Mutating a nanobody against a Hafnia antiterminator Q family protein

The target is an antiterminator Q family protein from Hafnia, possibly just one domain of it, and the binder is a 123-residue nanobody. Nothing here was made or measured in a laboratory: all structures and binding effects are predictions.

Target sequence: MRDIQKVLDMWGAWVASDSNGVDWPRVAAGFKGITPPPRKSRQQCCDDDGIAIDTAVGRLKNHNYDSYELLILYYVLRVPFRKIGKMKHCSDTHICKRIQAAEGFIDGCLAMAGITLELDC

Starting design: QVQLQESGGGLVQPGGSLRLSCAASGDTRRIKIVGWYRQAPGHQRELVAVKVNEDNSIYTESVKGRFTISRDNARKMVYLQMNSLKPEDTAVYYCNAKVPLPSYYTGDLYDYWGQGTQVTVSS

Structure prediction before any mutation:
């Protein structure tokens, strides 16, 4: 059973990062010779997984643009359900249900194409 | 390292238009996502528009069809065209730029904000 929430969380991080196929240009180090400790965030998927997931998200965009917007708001921009609800004049419960439907669409797209992601392992 | 300066606010009558401008300076090459937020007195700052990439922008429901966000990378400018303005659009408008953190902080975006420009819509 695929954990679609983990899949989309890692895709969202991949979309937000500079590492969409290119390493970020620099690191601001605090001291000479010392690597700064990492600030904990969400993990991103590899580029191959990111492309596969993003293709499925593109299918959702064409099928139901509103659902695509919800995935961007929640997984890329990390807007909480309550604030999305204010933007859309909907309850946070309604937003949660709509995002769950969008997640199911992406999960279905990946399953139907027979896609195995590296993050599934 | 990114500085944002808004301009173009002012007083306008209902039904009128304004174009807000945001000049970006500093390390602007790293700006990934731009947006406009607003805050009315007694309210939390709310998202108005965000330009996710060249093809996709997201708007709060109350401004859909009336507001348009755009970005000119060559001029380092972000714009908000506001048409058919209503009294409920009265707020301080803030330009926002989101910059990816280094790879140790993947998936995080750091927010830079302008100082804000007042938009007042009243008869």
């Amino acid at each position: 059973m695929r954990d679609i929430q983990k899949v989309l969380d890692m895709w969202g991080a991949w979309v937000a990062s500079d590492s969409n196929g290119v390493d970020w240009p620099r690191v601001a180090a605090g001291f000479k010779g010392i690597t700064p400790p990492p600030r904990k965030s969400r993990q991103q998927c590899c580029d191959d997984d990111g492309i596969a997931i993003d293709t499925a998200v593109g299918r959702l965009k064409n099928h139901n643009y509103d659902s695509y917007e919800l995935l961007i708001l929640y997984y890329v921009l990390r807007v909480p359900f309550r604030k999305i609800g204010k933007m859309k004049h909907c309850s946070d419960t309604h937003i949660c249900k709509r995002i769950q439907a969008a997640e199911g669409f992406i999960d279905g797209c990946l399953a139907m194409a027979g896609i195995t992601l590296e993050l599934d392992c | 390292q990114v500085q944002l300066q808004e301009s173009g606010g002012g007083l306008v009558q209902p039904g009128g238009s304004l174009r807000l401008s945001c000049a970006a300076s500093g390390d602007t090459r790293r700006i990934k996502i731009v947006g406009w937020y607003r805050q009315a007195p007694g309210h939390q700052r709310e998202l108005v528009a965000v330009k996710v990439n060249e093809d996709n922008s997201i708007y709060t429901e109350s401004v859909k069809g009336r507001f348009t966000i755009s970005r000119d990378n060559a001029r380092k400018m972000v714009y908000l065209q506001m048409n058919s303005l209503k009294p409920e659009d009265t707020a301080v408008y803030y330009c926002n730029a989101k910059v990816p953190l280094p790879s140790y902080y993947t998936g995080d975006l750091y927010d830079y904000w302008g100082q804000g420009t007042q938009v007042t819509v009243s008869s």

Residues are numbered sequentially along each chain, not by an antibody scheme. In the starting model, the nanobody's CDR2 lies against the target helix bearing Tyr68, Glu69, Ile72 and Leu73, while its framework meets target Met87. In CDR1, Lys32 hydrogen bonds to the backbone of target Val15 and Ser17. CDR3 stretches from target Ala16 and Trp24 to the loop running from Pro38 to Gln44. Each round mutates the working design, the best so far, and is compared with it.

Round 1. The mutations p.Tyr105Pro + p.Thr106Tyr change neighbors in CDR3. Tyr105 rests on target Pro38, while Thr106 hydrogen bonds to the backbone of target Arg42 and touches Gln44. The pair is expected to enhance affinity, and both enter the working design. Pro105 now meets target Gln43, Tyr106 lies along Ser41 to Gln43, and both bond through their backbones to Gln44. Binder Gly107 adds a backbone bond to target Arg42. Proline may stiffen CDR3 while tyrosine supplies a broad contact surface, but their contributions cannot be separated here.

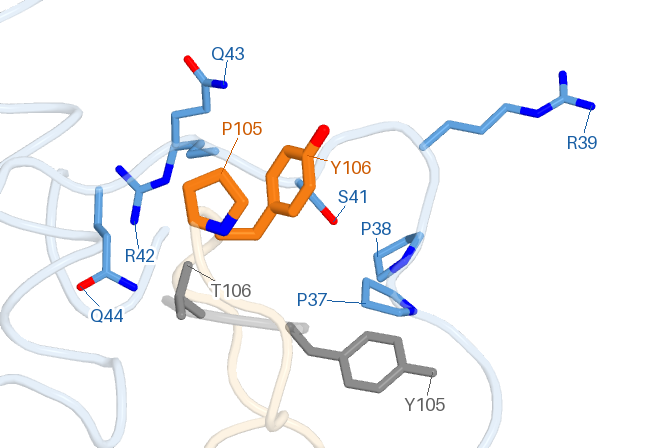
The p.Tyr105Pro + p.Thr106Tyr sites beside target Pro37 to Arg39 and Ser41 to Gln44, with old side chains gray, new ones orange and target residues blue. Only one of the repeated predictions is pictured each time, with dashes for its possible hydrogen bonds; the text counts only contacts that most of the models share.

Round 2. In CDR3, p.Leu109Tyr replaces a leucine that sits against target Ala16. Computed binding goes down, so leucine stays. The tyrosine still touches Ala16 and adds a hydrogen bond to the backbone of target Val76, but the nanobody shifts, separating its Val52 from target Ile72 and its Lys32 from Ala16. The larger ring probably fits only at the expense of contacts elsewhere.

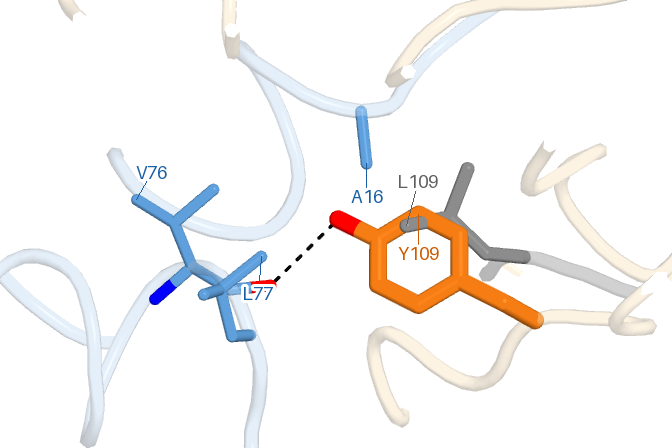
The p.Leu109Tyr site with target Ala16, Val76 and Leu77.

Round 3. Next, p.Tyr106Trp enlarges the CDR3 ring that lies along target Ser41, Arg42 and Gln43. The variant ranks worse and is set aside. Tryptophan retains the Ser41 contact and the backbone bond to target Gln44, but no longer covers Arg42 or Gln43. Its double ring seems to match this loop less well despite offering more surface.

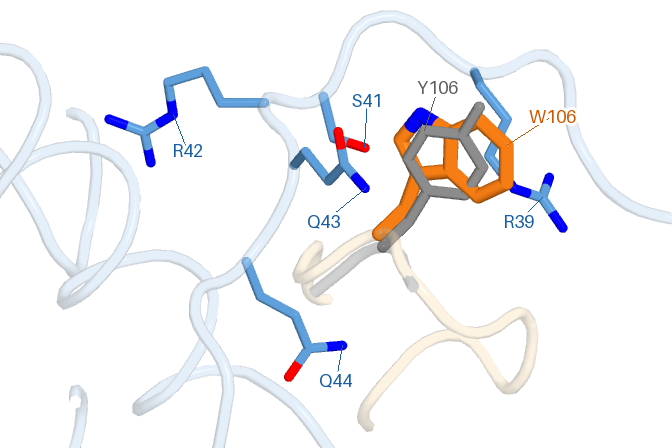
The p.Tyr106Trp site with target Arg39 and Ser41 to Gln44.

Round 4. The mutation p.Lys32Ser shortens the CDR1 residue that touches target Ala16 and bonds to the backbone of Val15 and Ser17. It is expected to reduce affinity sharply, and lysine is kept. Serine finds other hydrogen bonds, to target Ala16 and Asn20, but the nanobody moves and loses the salt bridges from its Arg30 to target Asp18 and its Asp108 to target Arg78. Lysine's long reach to backbone oxygens likely holds the binder in position.

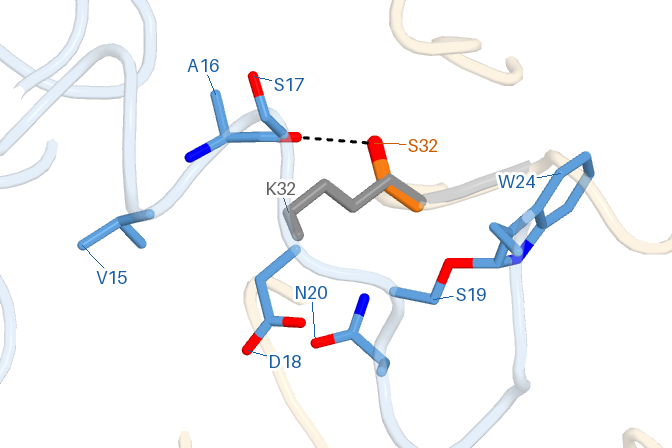
The p.Lys32Ser site with target Val15 to Asn20 and Trp24.

Round 5. Two loops change in p.Asn56Lys + p.Leu101Asn. Asn56 of CDR2 hydrogen bonds to target Lys61 and Tyr68, and Leu101 of CDR3 touches target Pro37. The result ranks far worse, and neither mutation is retained. No reliable binding arrangement emerges. Placing a positive charge near target Lys61 could be responsible, as could making a hydrophobic contact polar.

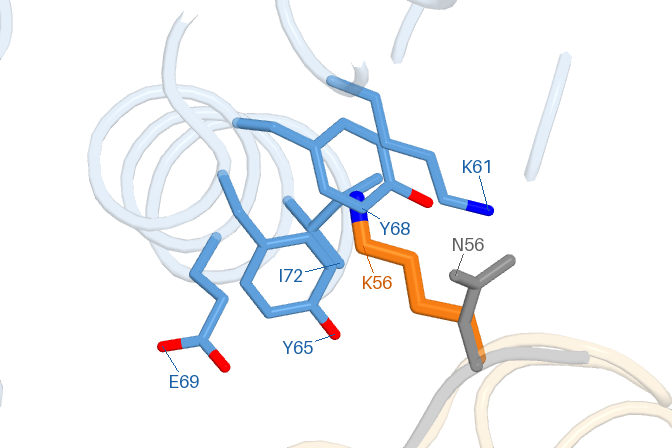
The p.Asn56Lys site, overlaid on the earlier pose, with target Lys61, Tyr65, Tyr68, Glu69 and Ile72.

Round 6. With p.Ser103Phe, an aromatic ring replaces a CDR3 serine that only grazes target Pro37. Computed binding goes up, and Phe103 joins the working design. The ring settles against target Ile34, Thr35 and Pro36, although binder Tyr104 gives up a contact with target Gln44. The gain plausibly comes from covering a largely nonpolar stretch that serine is too small to reach.

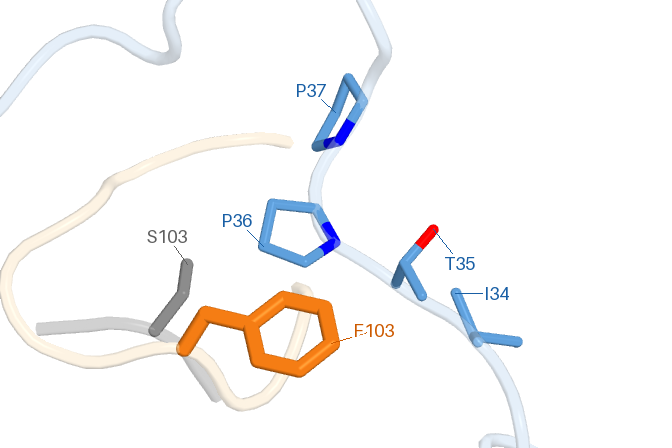
The p.Ser103Phe site with target Ile34, Thr35, Pro36 and Pro37.

Round 7. The mutation p.Tyr106Ser removes the CDR3 ring, which at this stage rests on target Ser41 and Gln43. Predicted binding falls steeply, so tyrosine remains. Serine makes only glancing contacts, and the backbone bonds from binder Pro105 to target Gln44 and binder Gly107 to target Arg42 disappear. Together with round 3, this suggests that tyrosine has the right size and shape to hold its neighbors against the target loop.

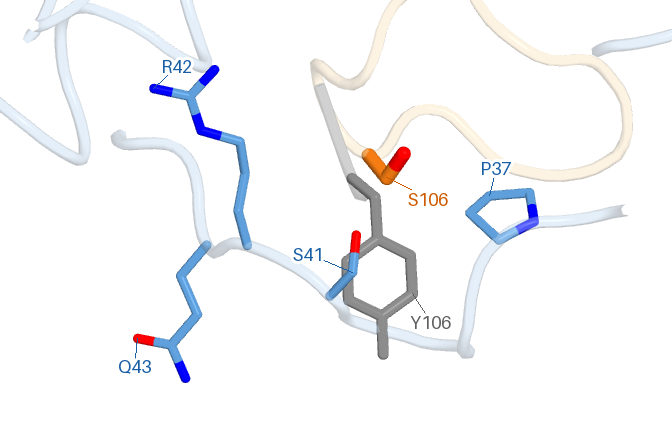
The p.Tyr106Ser site with target Pro37, Ser41, Arg42 and Gln43.

Round 8. In p.Val99Phe, a CDR3 valine touching target Phe31 becomes aromatic. A large reduction in affinity is expected, and the working design is unchanged. The variant cannot be placed on the target with confidence, so there are no new contacts to interpret. Valine may already fill the available space, leaving no room for a ring.

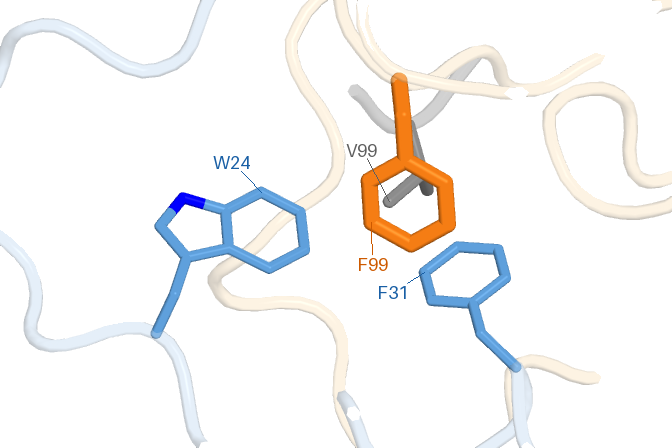
The p.Val99Phe site, overlaid on the earlier pose, with target Trp24 and Phe31.

Round 9. The pair p.Pro102Glu + p.Leu109Ile alters two CDR3 contacts: Pro102 nestles among target Trp24, Ala28 and Phe31, and Leu109 meets target Ala16. This variant ranks much worse and is dropped. Its position on the target is uncertain. Burying a charge among hydrophobic residues is a likely cost, though isoleucine's different branching may also matter.

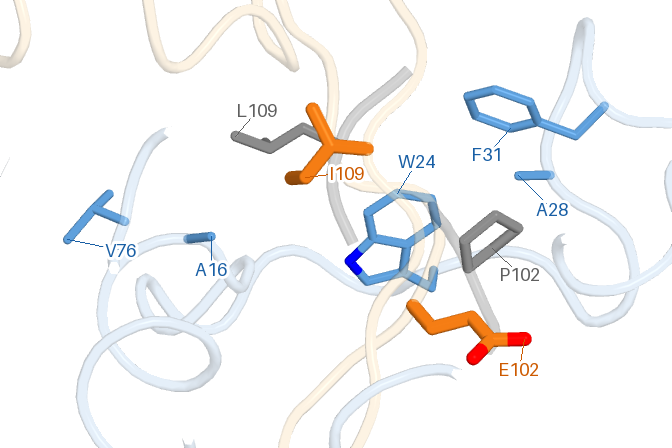
The p.Pro102Glu + p.Leu109Ile sites, overlaid on the earlier pose, with target Ala16, Trp24, Ala28, Phe31 and Val76.

Round 10. The mutations p.Ser57Thr + p.Tyr112Lys lie at the edge of the interface, where Ser57 of CDR2 brushes target Tyr65 and Glu69, and Tyr112 of CDR3 brushes target Phe31. Computed binding goes down substantially, and both are discarded. Thr57 remains just as peripheral, and Lys112 makes no lasting contact. Farther away, binder Thr60 loses target Met87 and binder Phe103 loses target Thr35. The contacts at the mutated sites do not explain so large a drop.

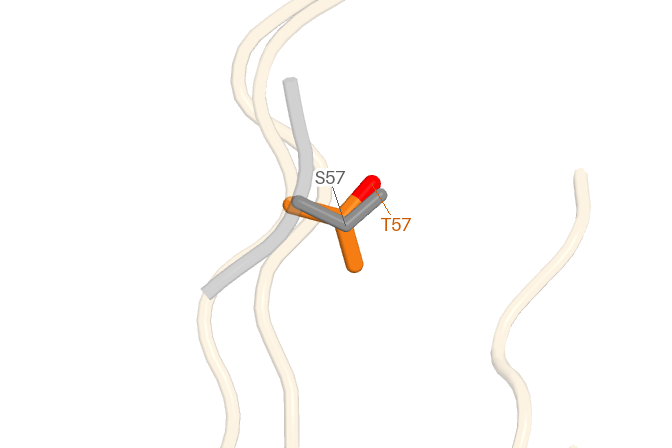
The p.Ser57Thr site, with no target residue near enough to be drawn.

Round 11. Two aromatic rings arrive with p.Ile33Phe + p.Ile58Tyr. Ile33 of CDR1 touches target Leu77, and Ile58 of CDR2 fits against target Glu69, Ile72 and Leu73. The pair is expected to reduce affinity greatly, so both isoleucines stay. The model yields no dependable complex. Either ring, or both, may be too bulky for this closely fitted helical surface.

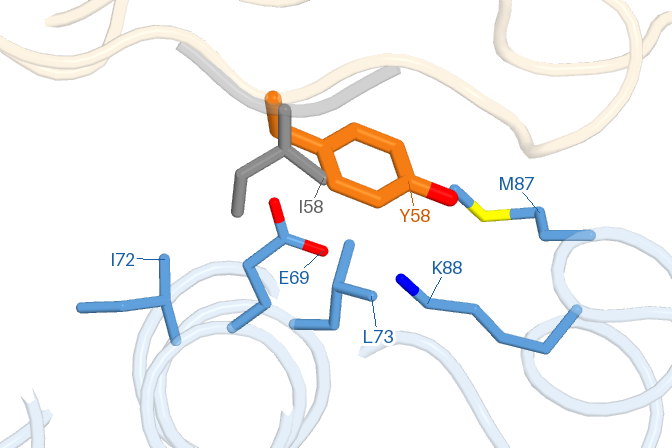
The p.Ile58Tyr site, overlaid on the earlier pose, with target Glu69, Ile72, Leu73, Met87 and Lys88.

Round 12. The mutation p.Asp108Arg reverses the charge of a CDR3 residue that hydrogen bonds to target Ser41 and forms a salt bridge with target Arg78. It ranks far below the working design and is not kept. No convincing pose is found. An arginine here would face another arginine, presumably turning attraction into repulsion.

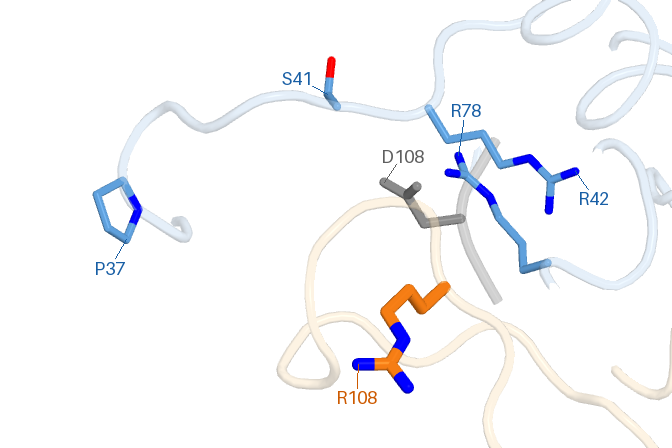
The p.Asp108Arg site with target Pro37, Ser41, Arg42 and Arg78.

Round 13. In CDR2, p.Asn56Thr replaces the asparagine that bonds to target Lys61 and Tyr68 and leans on the Tyr68 ring. This is expected to enhance affinity, and Thr56 is carried forward. Threonine keeps both interactions with Tyr68 but lacks the bond to Lys61, so the contacts alone do not account for the gain. A compact, less flexible side chain may simply sit better against the ring.

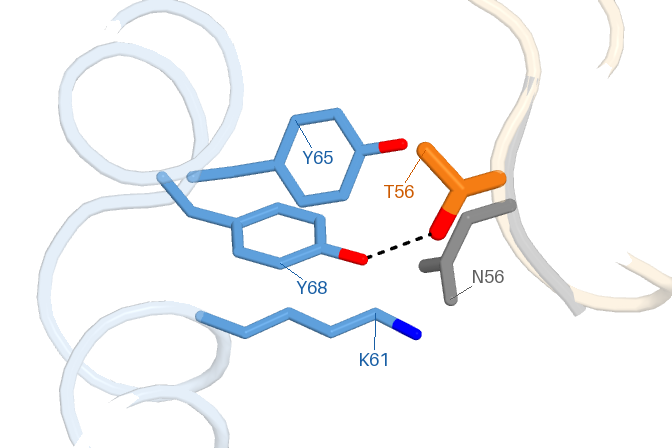
The p.Asn56Thr site with target Lys61, Tyr65 and Tyr68.

Round 14. The pair p.Arg30Lys + p.Val52Thr preserves charge at one site and shape at the other. Arg30 of CDR1 forms a salt bridge with target Asp18 and touches Val27, while Val52 of CDR2 contacts target Ile72. Computed binding drops sharply, and both original residues remain. The variant has no well-defined placement. Lysine lacks arginine's flat, branched tip, and threonine brings a hydroxyl to a hydrophobic contact; either could be the cause.

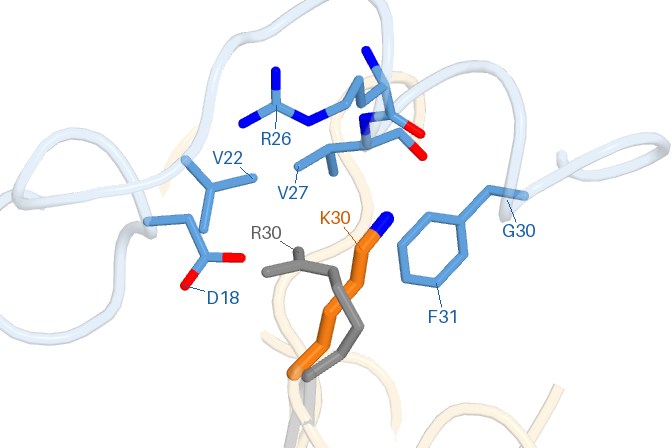
The p.Arg30Lys site, overlaid on the earlier pose, with target Asp18, Val22, Arg26, Val27, Gly30 and Phe31.

Round 15. In p.Tyr104Asp + p.Gly107Tyr, CDR3 loses one ring and gains another. Tyr104 rests on target Trp24, and Gly107 makes a backbone bond to target Arg42. The variant ranks far worse and goes no further. Asp104 finds no stable partner, Tyr107 touches target Arg39, and the nanobody shifts, pulling its Val99, Leu101 and Pro102 off target Phe31. Losing the aromatic contact, crowding the glycine's place, or both may disturb the loop.

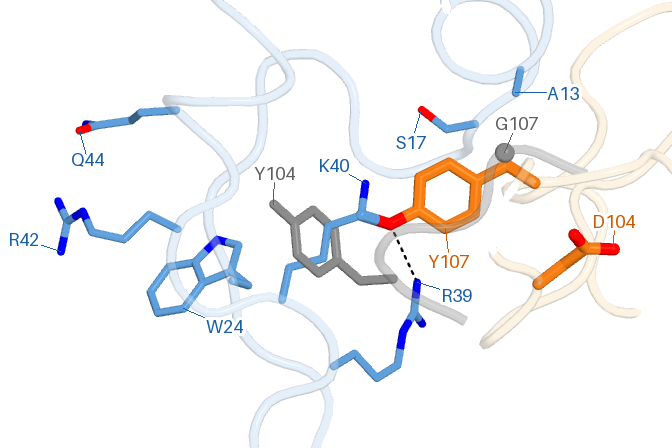
The p.Tyr104Asp + p.Gly107Tyr sites with target Trp24, Arg39, Lys40, Arg42 and Gln44.

Round 16. The mutation p.Pro100Leu changes a CDR3 proline lying against target Ser17 and Asp18. It is expected to reduce affinity markedly, so proline is retained. Leucine touches the same residues, yet the binder moves: its Val99 and Leu101 leave target Phe31, and its Lys32 loses the bond to target Val15. Proline's rigid backbone probably shapes the loop for its neighbors.

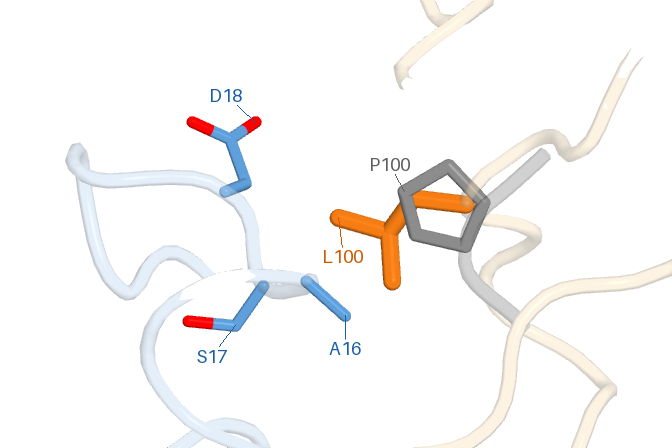
The p.Pro100Leu site with target Ala16, Ser17 and Asp18.

The best design overall is the one from round 13, carrying p.Asn56Thr + p.Ser103Phe + p.Tyr105Pro + p.Thr106Tyr. It ranks far better than the start, and its interface is predicted with confidence.

Final design: QVQLQESGGGLVQPGGSLRLSCAASGDTRRIKIVGWYRQAPGHQRELVAVKVNEDTSIYTESVKGRFTISRDNARKMVYLQMNSLKPEDTAVYYCNAKVPLPFYPYGDLYDYWGQGTQVTVSS

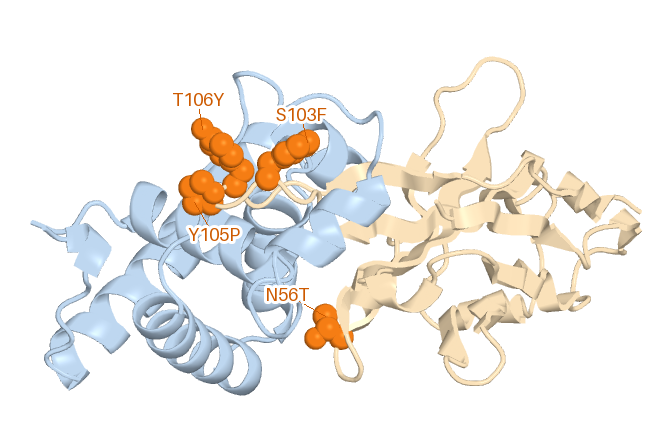
The whole final complex, with the target pale blue, the binder pale orange and side chains that differ from the start as orange spheres.

Against this target, the predictions favor a CDR3 that fits both a hydrophobic patch and the adjoining loop. Binder Val99, Leu101, Pro102 and Tyr104 cover the patch around target Trp24 and Phe31, apparently supported by a rigid Pro100. A nonpolar ring at binder position 103 suits target Ile34 to Pro37. Along target Ser41 to Gln44, the preferred segment is Pro105, Tyr106 and Gly107, which forms backbone hydrogen bonds, with tyrosine ahead of both serine and tryptophan.

The predictions also favor a long, positive Lys32 reaching the target backbone at Val15 and Ser17, an acidic residue at 108 facing target Arg78, and a small, polar Thr56 against target Tyr68. Mutated only in pairs, binder Arg30 opposite target Asp18 and the compact hydrophobic Ile33, Val52 and Ile58 against target Ile72, Leu73 and Leu77 are best kept on less direct evidence. The changes to avoid are aromatic bulk at binder positions 99 and 109, a positive charge at 108, and probably polar or charged groups at the hydrophobic contacts. A new hydrogen bond is no guarantee of better predicted binding when it comes with a shift that costs existing contacts.